The target is a pyruvate/ketoisovalerate oxidoreductase catalytic domain-containing protein from the PVC group.

Target sequence: MKTQMVNVKIAGLGGMGVLTATRILAEVFFRRGLDVKKAEVHGMSQRGGSVCSDVRAGEKVFSPMIPAGGTDFLVLFQDDQLPLYEADCSPRTVILRASTLDQSALANKRALNSAMIGMLSREFADVPAEDWRAVIRDTFPAKLLDANLSAFELGRSHAR

Starting minibinder: QNLEERYIIVRVPYKGLLYVTYILLNKQSIEEIIEDLKKTLADDPELAEKLVEELKKEWAKAQQ

In silico complex, binder last:
Amino acid sequence: MKTQMVNVKIAGLGGMGVLTATRILAEVFFRRGLDVKKAEVHGMSQRGGSVCSDVRAGEKVFSPMIPAGGTDFLVLFQDDQLPLYEADCSPRTVILRASTLDQSALANKRALNSAMIGMLSREFADVPAEDWRAVIRDTFPAKLLDANLSAFELGRSHAR
Amino acid sequence: QNLEERYIIVRVPYKGLLYVTYILLNKQSIEEIIEDLKKTLADDPELAEKLVEELKKEWAKAQQ
């Protein structure tokens, strides 16, 4: 990822931890010395509305928003949100779905976001696992660390 | 200074949604970002205009 921009879209519903996952990802890329910009789109009205965020990282990032067809990785917390983002994807887009994870193995359901970061982390082989763990330790309060670190490992060990 | 404190944050309500962008100006000029944002949003020039207007306001504040 040194000279190429990477475009990640993270999508789900309000309250599922999409924005926290976005913050972790952005911080990991930033600590690697990359330029990182973010964009979020929130439903303004009802609770449980759709939420998505873009993270763009690379040597130089201009627009914070992913152009049409420009998504490299789509991280879906909720499968039924996929149609909202079809125009942002291409045939090369890698889609990572929470629904493929054995979520009953999570010590805390609120740690799903750390598990999805774990799943995504396998796509960035040049980023050591410890870089992800360090950001997770800096993101969550001490009492939540065990659950989120174990969730990260669950997602990172996921075959897909 | 952590990454979250370094961003210029631009918020635009538009057609029932809230768009929030987080922009670092460490590798490019504001003009380069504005130009690319307009290209990215070529299919919605009204949204592009609103985002650019707010970005200019927030950038001017950051120069203080």

All structures and binding outcomes here are computed, and none has been checked by experiment.

## Variant 1

T21L/Y22S/N26G in the binder is predicted to bind more tightly and becomes the baseline. In the strand that pairs with the target, L21 keeps threonine's contacts with target P64 and M65 and adds A39, plausibly filling this nonpolar patch better. S22 gives up tyrosine's contacts with target E40 but preserves the backbone hydrogen bond to K38. G26 stays off the interface. No single substitution can be credited.

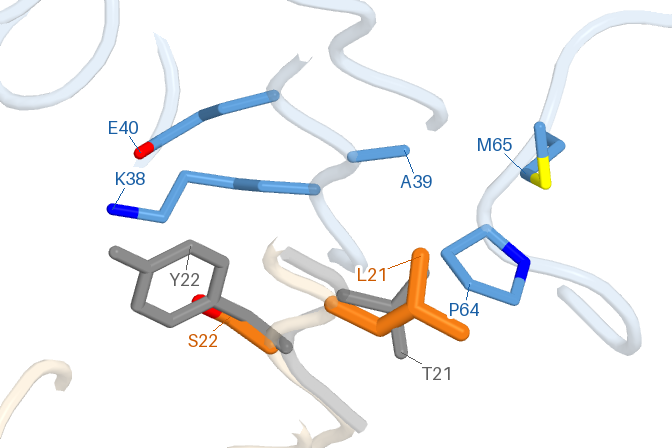
Y22S and T21L near target K38, A39, E40, P64 and M65, with old side chains gray, new ones orange and target residues blue. The close-ups each come from a single predicted structure, whose polar contacts are dashed; the text goes by what most predictions agree on, which may be fewer bonds.

## Variant 2

Y7D/L24Y/K27M/E32H is predicted to bind more weakly. Binder Y7 hydrogen-bonds to the backbone of target V36 and lies against K38, whereas the short aspartate only grazes K38. M27 loses target D35. Y24 and H32 retain their aromatic target partners, F30 and F62, and a few contacts gained elsewhere apparently don't compensate.

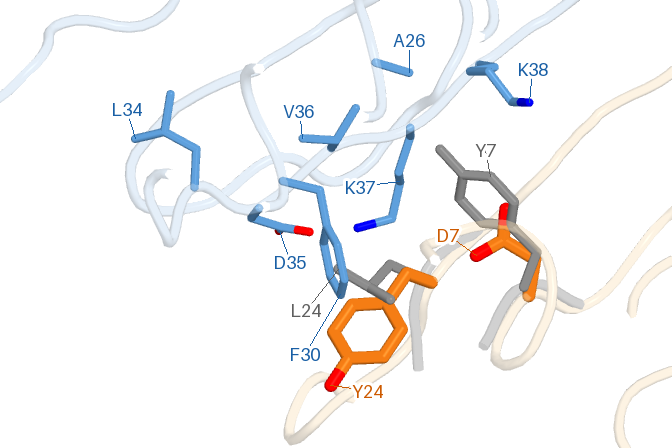
L24Y and Y7D beside target F30, V36, K37 and K38.

## Variant 3

S22Q/E32V/L41Y is computed to be strongly unfavorable. No reliable complex emerges, so the new contacts are unknown. In the baseline, these positions meet target K38, F62 and M65, respectively. Size alone is a poor explanation at 22, which originally accommodated tyrosine.

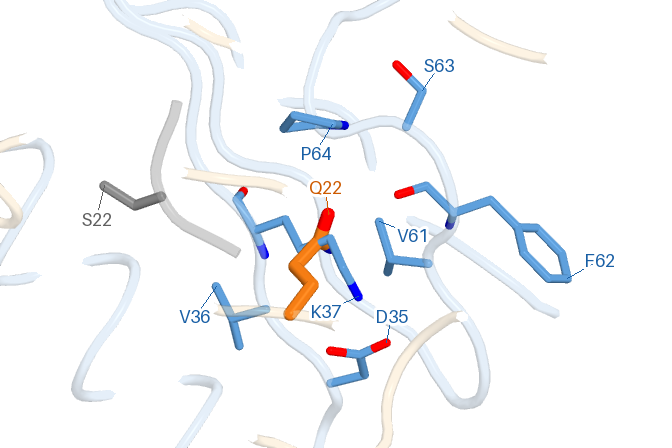
S22Q overlaid on the baseline pose, near target V36, K37 and P64.

## Variant 4

Y7F/L18A/I33M is predicted to be very harmful, and the binder's placement becomes uncertain. Phenylalanine lacks the hydroxyl that probably links Y7 to the target V36 backbone. However, the side chains touching target H42 (L18) and K37 and F62 (I33) change too, so the cause is unresolved.

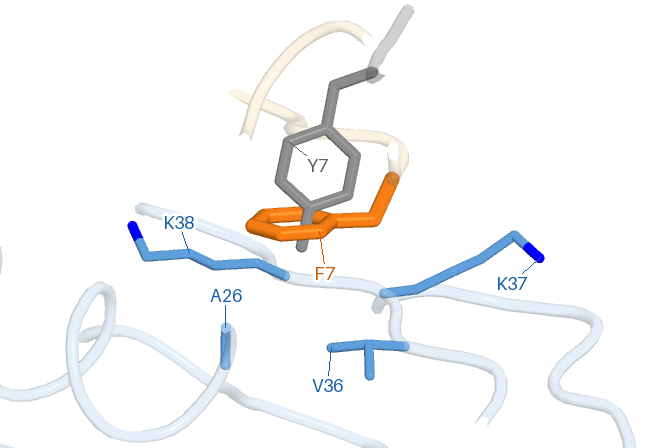
Y7F with target A26, V36, K37 and K38.

## Variant 5

With E4Q/Y7W/L21F/D36I, the design is predicted to bind much more weakly. Neutral Q4 loses the salt bridge to target K38 and the contact with R23. W7 and I36 stay at the interface but no longer hydrogen-bond to the backbones of target V36 and S63. F21 touches the same residues as leucine, yet binder Y19 and L37 lose target M65. Added hydrophobic bulk seems a poor trade for these polar interactions.

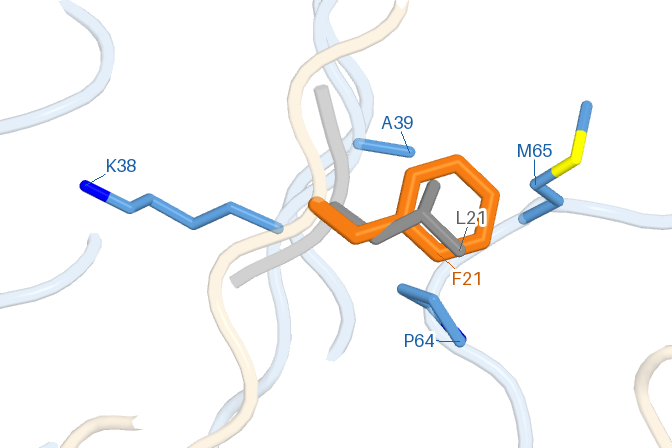
L21F among target K38, A39, P64 and M65.

## Variant 6

R6F/Y19L/L21I/T40A is computed to be highly unfavorable, leaving no trustworthy binding mode. Binder R6 normally rests against target F30, and the other three all touch M65. Reshaping several neighbors of that methionine at once may spoil the fit.

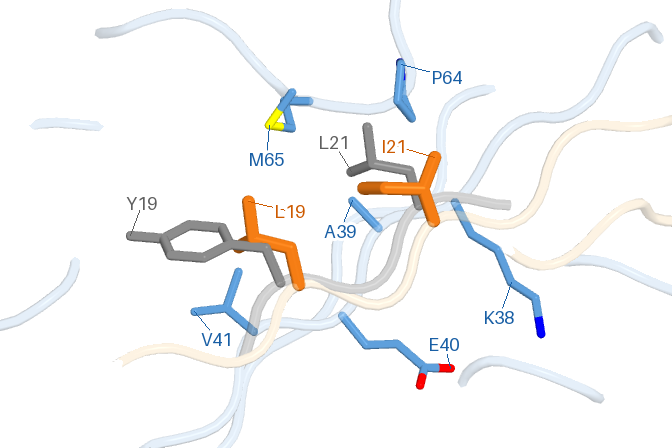
L21I and Y19L near target A39, V41, P64 and M65.

## Variant 7

Y14H/L18D/Q28E/I33V is predicted to be helpful, and all four substitutions enter the baseline. E28 replaces glutamine's hydrogen bonds with a salt bridge to target K37, keeps F62 and adds K60. The nearby lysines may offset its proximity to negatively charged target D35. The smaller V33 keeps F62 but releases K37.

D18 retains the backbone pairing with target H42 without leucine's side-chain contact, and H14 is away from the interface. The salt bridge is a plausible contributor, though it isn't tested alone.

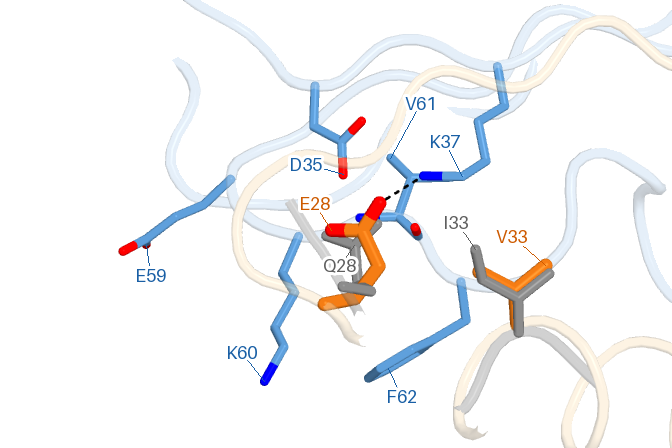
Q28E and I33V near target D35, K37, K60 and F62.

## Variant 8

E4K/V20I/D36S is predicted to bind far more weakly. I20 and S36 preserve their predecessors' contacts, including hydrogen bonds to the target backbone. The clearest change is K4, which brings a positive charge toward target R23 and K38 and engages neither. Binder L3 and Y7 also lose hydrogen bonds, suggesting that the whole N-terminal loop loosens.

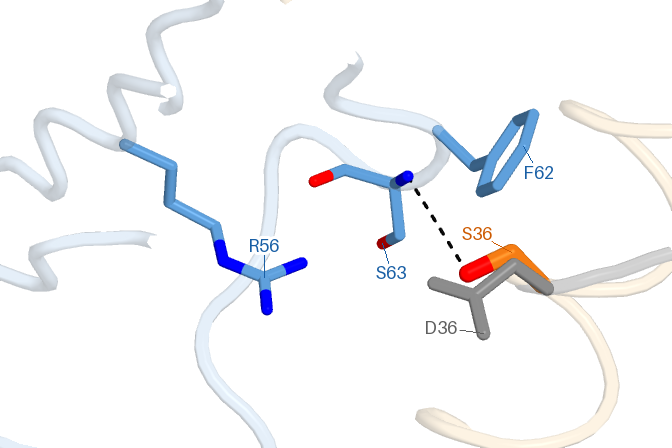
D36S beside target R56, F62 and S63.

## Variant 9

L3V/I23F/L24E/L51W is predicted to be very harmful, and the complex cannot be modelled reliably. Binder L3 and L24 both cover target F30, so shortening one and charging the other could undermine that hydrophobic patch. F23 and W51 also add bulk at positions near target P64 and M65.

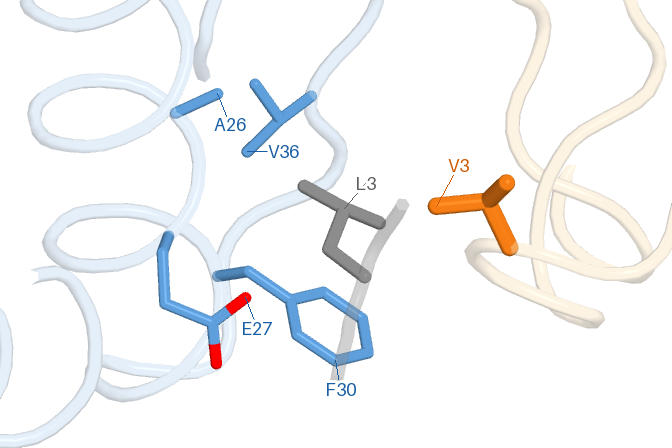
L3V superimposed on the baseline pose, with target A26, E27, F30 and V36.

## Variant 10

The computed effect of E4D/Y7R/E28R is strongly unfavorable, with no dependable pose. The arginines occupy positions that faced target K38 and K37, making repulsion a reasonable guess. D4 keeps its charge but may be too short for the original salt bridge.

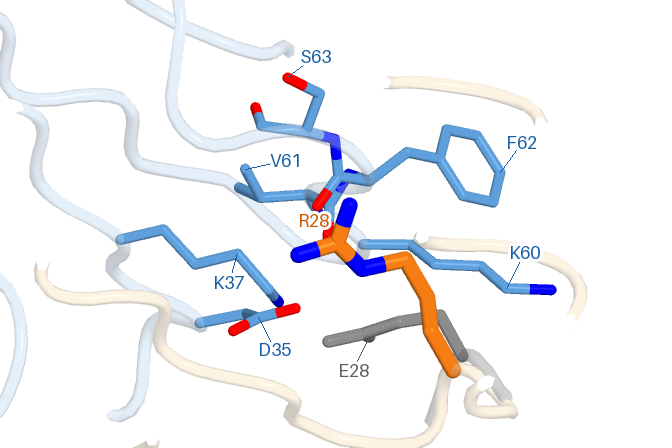
E28R overlaid on the baseline pose, near target D35, K37, K60 and F62.

## Variant 11

E4T/D18K/D36Y is predicted to bind much more weakly. T4 lets go of target R23 and K38. Y36 still touches target F62 but loses S63, including the hydrogen bond. K18 keeps the backbone pairing with target H42, so the visible losses point more toward positions 4 and 36.

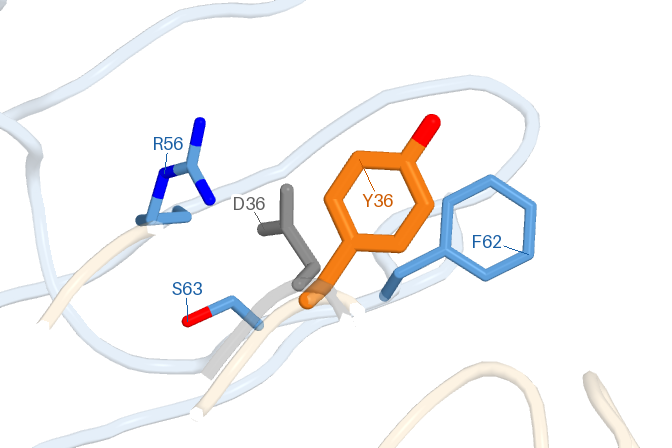
D36Y next to target R56, F62 and S63.

## Variant 12

L3Y/E28H/V33A is computed to be very unfavorable, and no convincing docked structure results. Tyrosine may not fit leucine's place among target A26, E27, F30 and V36. H28 removes the negative charge facing target K37, while A33 offers less surface to F62.

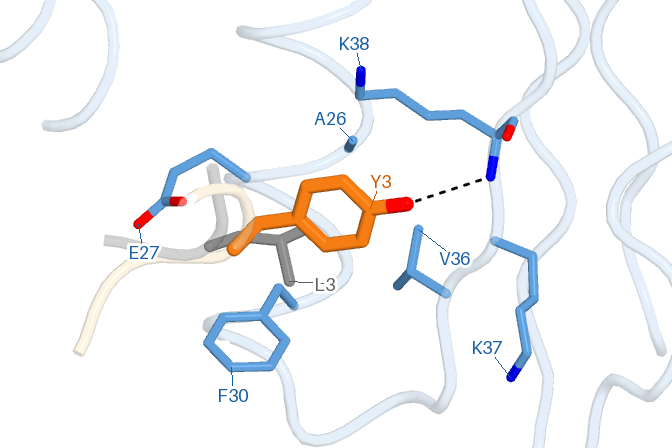
L3Y with target A26, E27, F30 and V36.

## Variant 13

L17G/S22E/T40D is predicted to be severely harmful, leaving the pose undetermined. Glycine removes the side chain that meets target V41 and may destabilize the binder's strand. D40 puts a charge where threonine touched nonpolar target M65 and P67. E22 might be expected to suit target K38, but any benefit is hidden.

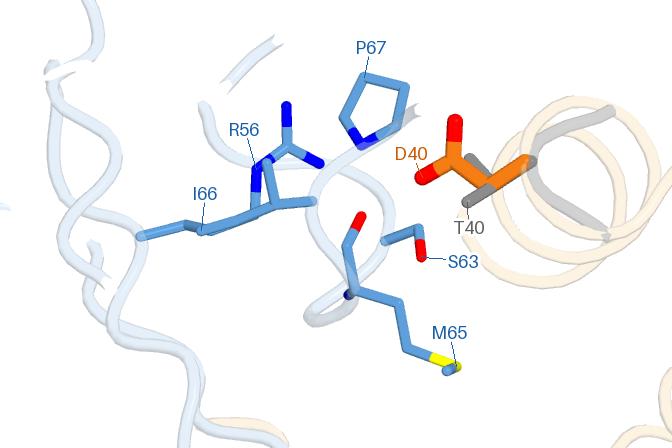
T40D placed on the baseline pose, near target M65, I66 and P67.

## Variant 14

L24Y/L37D/L51Y is predicted to bind far more weakly, without a credible interface. Y24 still reached target F30 in variant 2, which shifts some suspicion to D37. It replaces a leucine against target M65 with a charge that would be costly to bury.

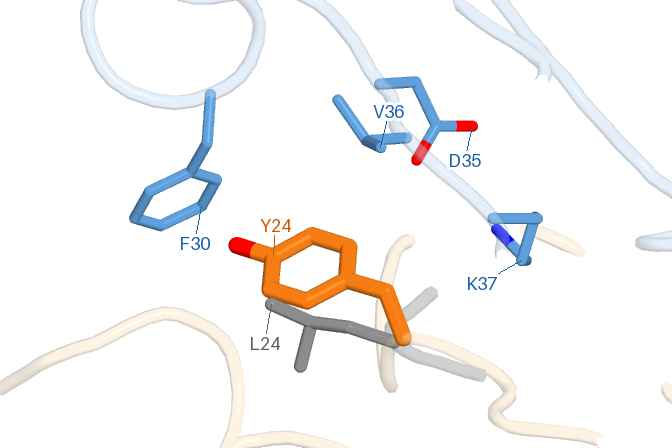
L24Y near target F30, D35, V36 and K37.

## Variant 15

R6Y/L21R/E28L/V33I is computed to be strongly unfavorable, and its contacts can't be read with confidence. R21 introduces charge at the patch formed by target A39, P64 and M65, while L28 cannot form the salt bridge to K37. I33 merely restores a previously tolerated residue, so it is a less likely cause.

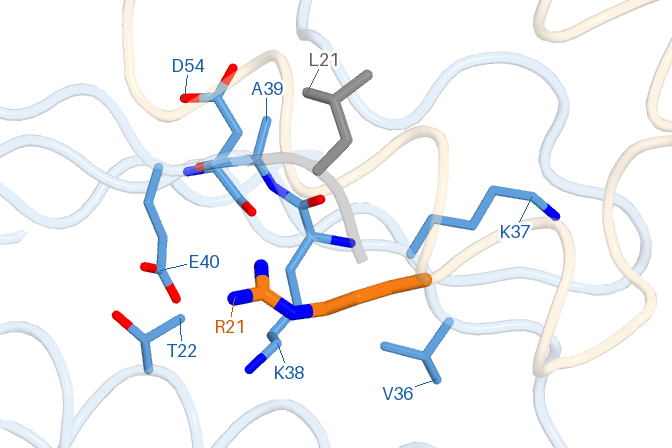
L21R overlaid on the baseline pose, near target K38, A39, E40 and D54.

## Variant 16

E4K/L17A/D18A/E32K is predicted to be very harmful. As in variant 8, K4 disengages and neighboring L3 loses contacts. A17 only brushes target V41, where leucine made firm contact. A18 keeps the backbone bond to target H42, and K32 still touches F62.

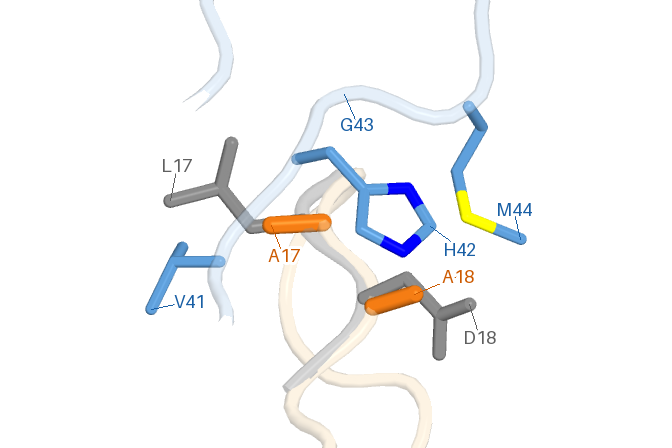
D18A and L17A along target V41, H42, G43 and M44.

## Variant 17

N2K/V20H/T40L is predicted to bind much more weakly, with no well-defined complex. Binder N2 hardly contacts the target. Histidine is less suited than valine to the strand that pairs with target E40, and leucine may crowd M65 and P67, but both explanations are tentative.

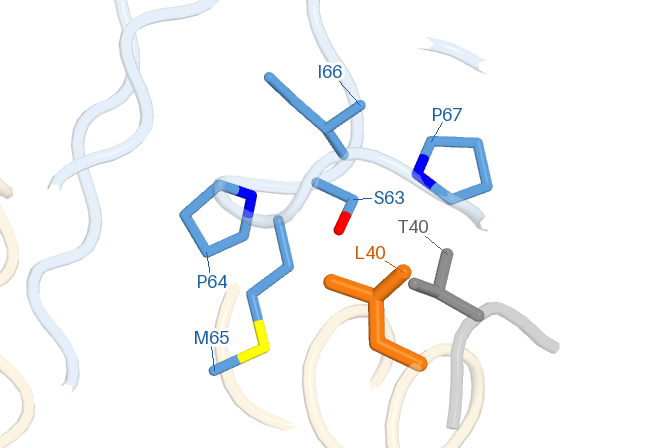
T40L near target P64, M65 and P67.

## The design and its interface

The best design is variant 7, which carries Y14H/L18D/T21L/Y22S/N26G/Q28E/I33V. It has a confidently modelled interface and is predicted to bind far more tightly than the starting minibinder.

Final sequence: QNLEERYIIVRVPHKGLDYVLSILLGKESIEEVIEDLKKTLADDPELAEKLVEELKKEWAKAQQ

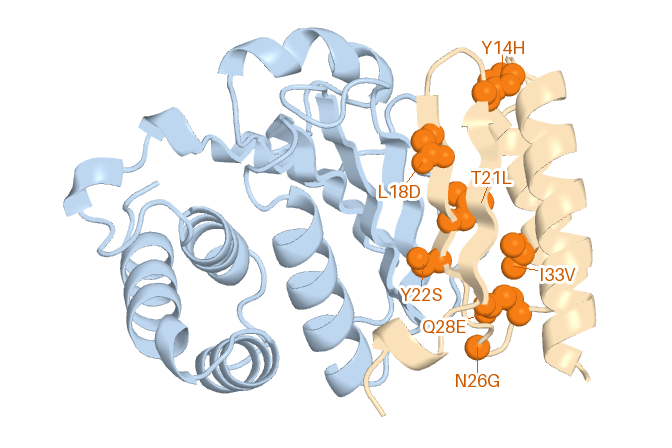
The final complex, with the target pale blue, the binder pale orange and side chains that differ from the start as orange spheres.

Because substitutions always come in groups, individual preferences are inferences. The predictions favor a binder strand whose backbone pairs with the target, from G16 at target M44 through D18, V20 and S22 at H42, E40 and K38. Small polar side chains suffice at 18 and 22.

Nonpolar target patches favor closely fitting hydrophobic surfaces. Binder L3 and L24 cover target F30, L17 and Y19 meet V41, and V33 meets F62. Binder L21, I23, L37, T40 and L41 gather around target P64 and M65.

The favored polar partners are glutamates at binder positions 4 and 28, facing target K38 and K37, plus Y7 and D36, which hydrogen-bond to the target backbone at V36 and S63. Every variant replacing E4 or Y7 is predicted to bind more weakly.

The predictions argue against positive charges facing those target lysines, new charges on the hydrophobic patches, trimming L17, and trading hydrogen bonds for bulk.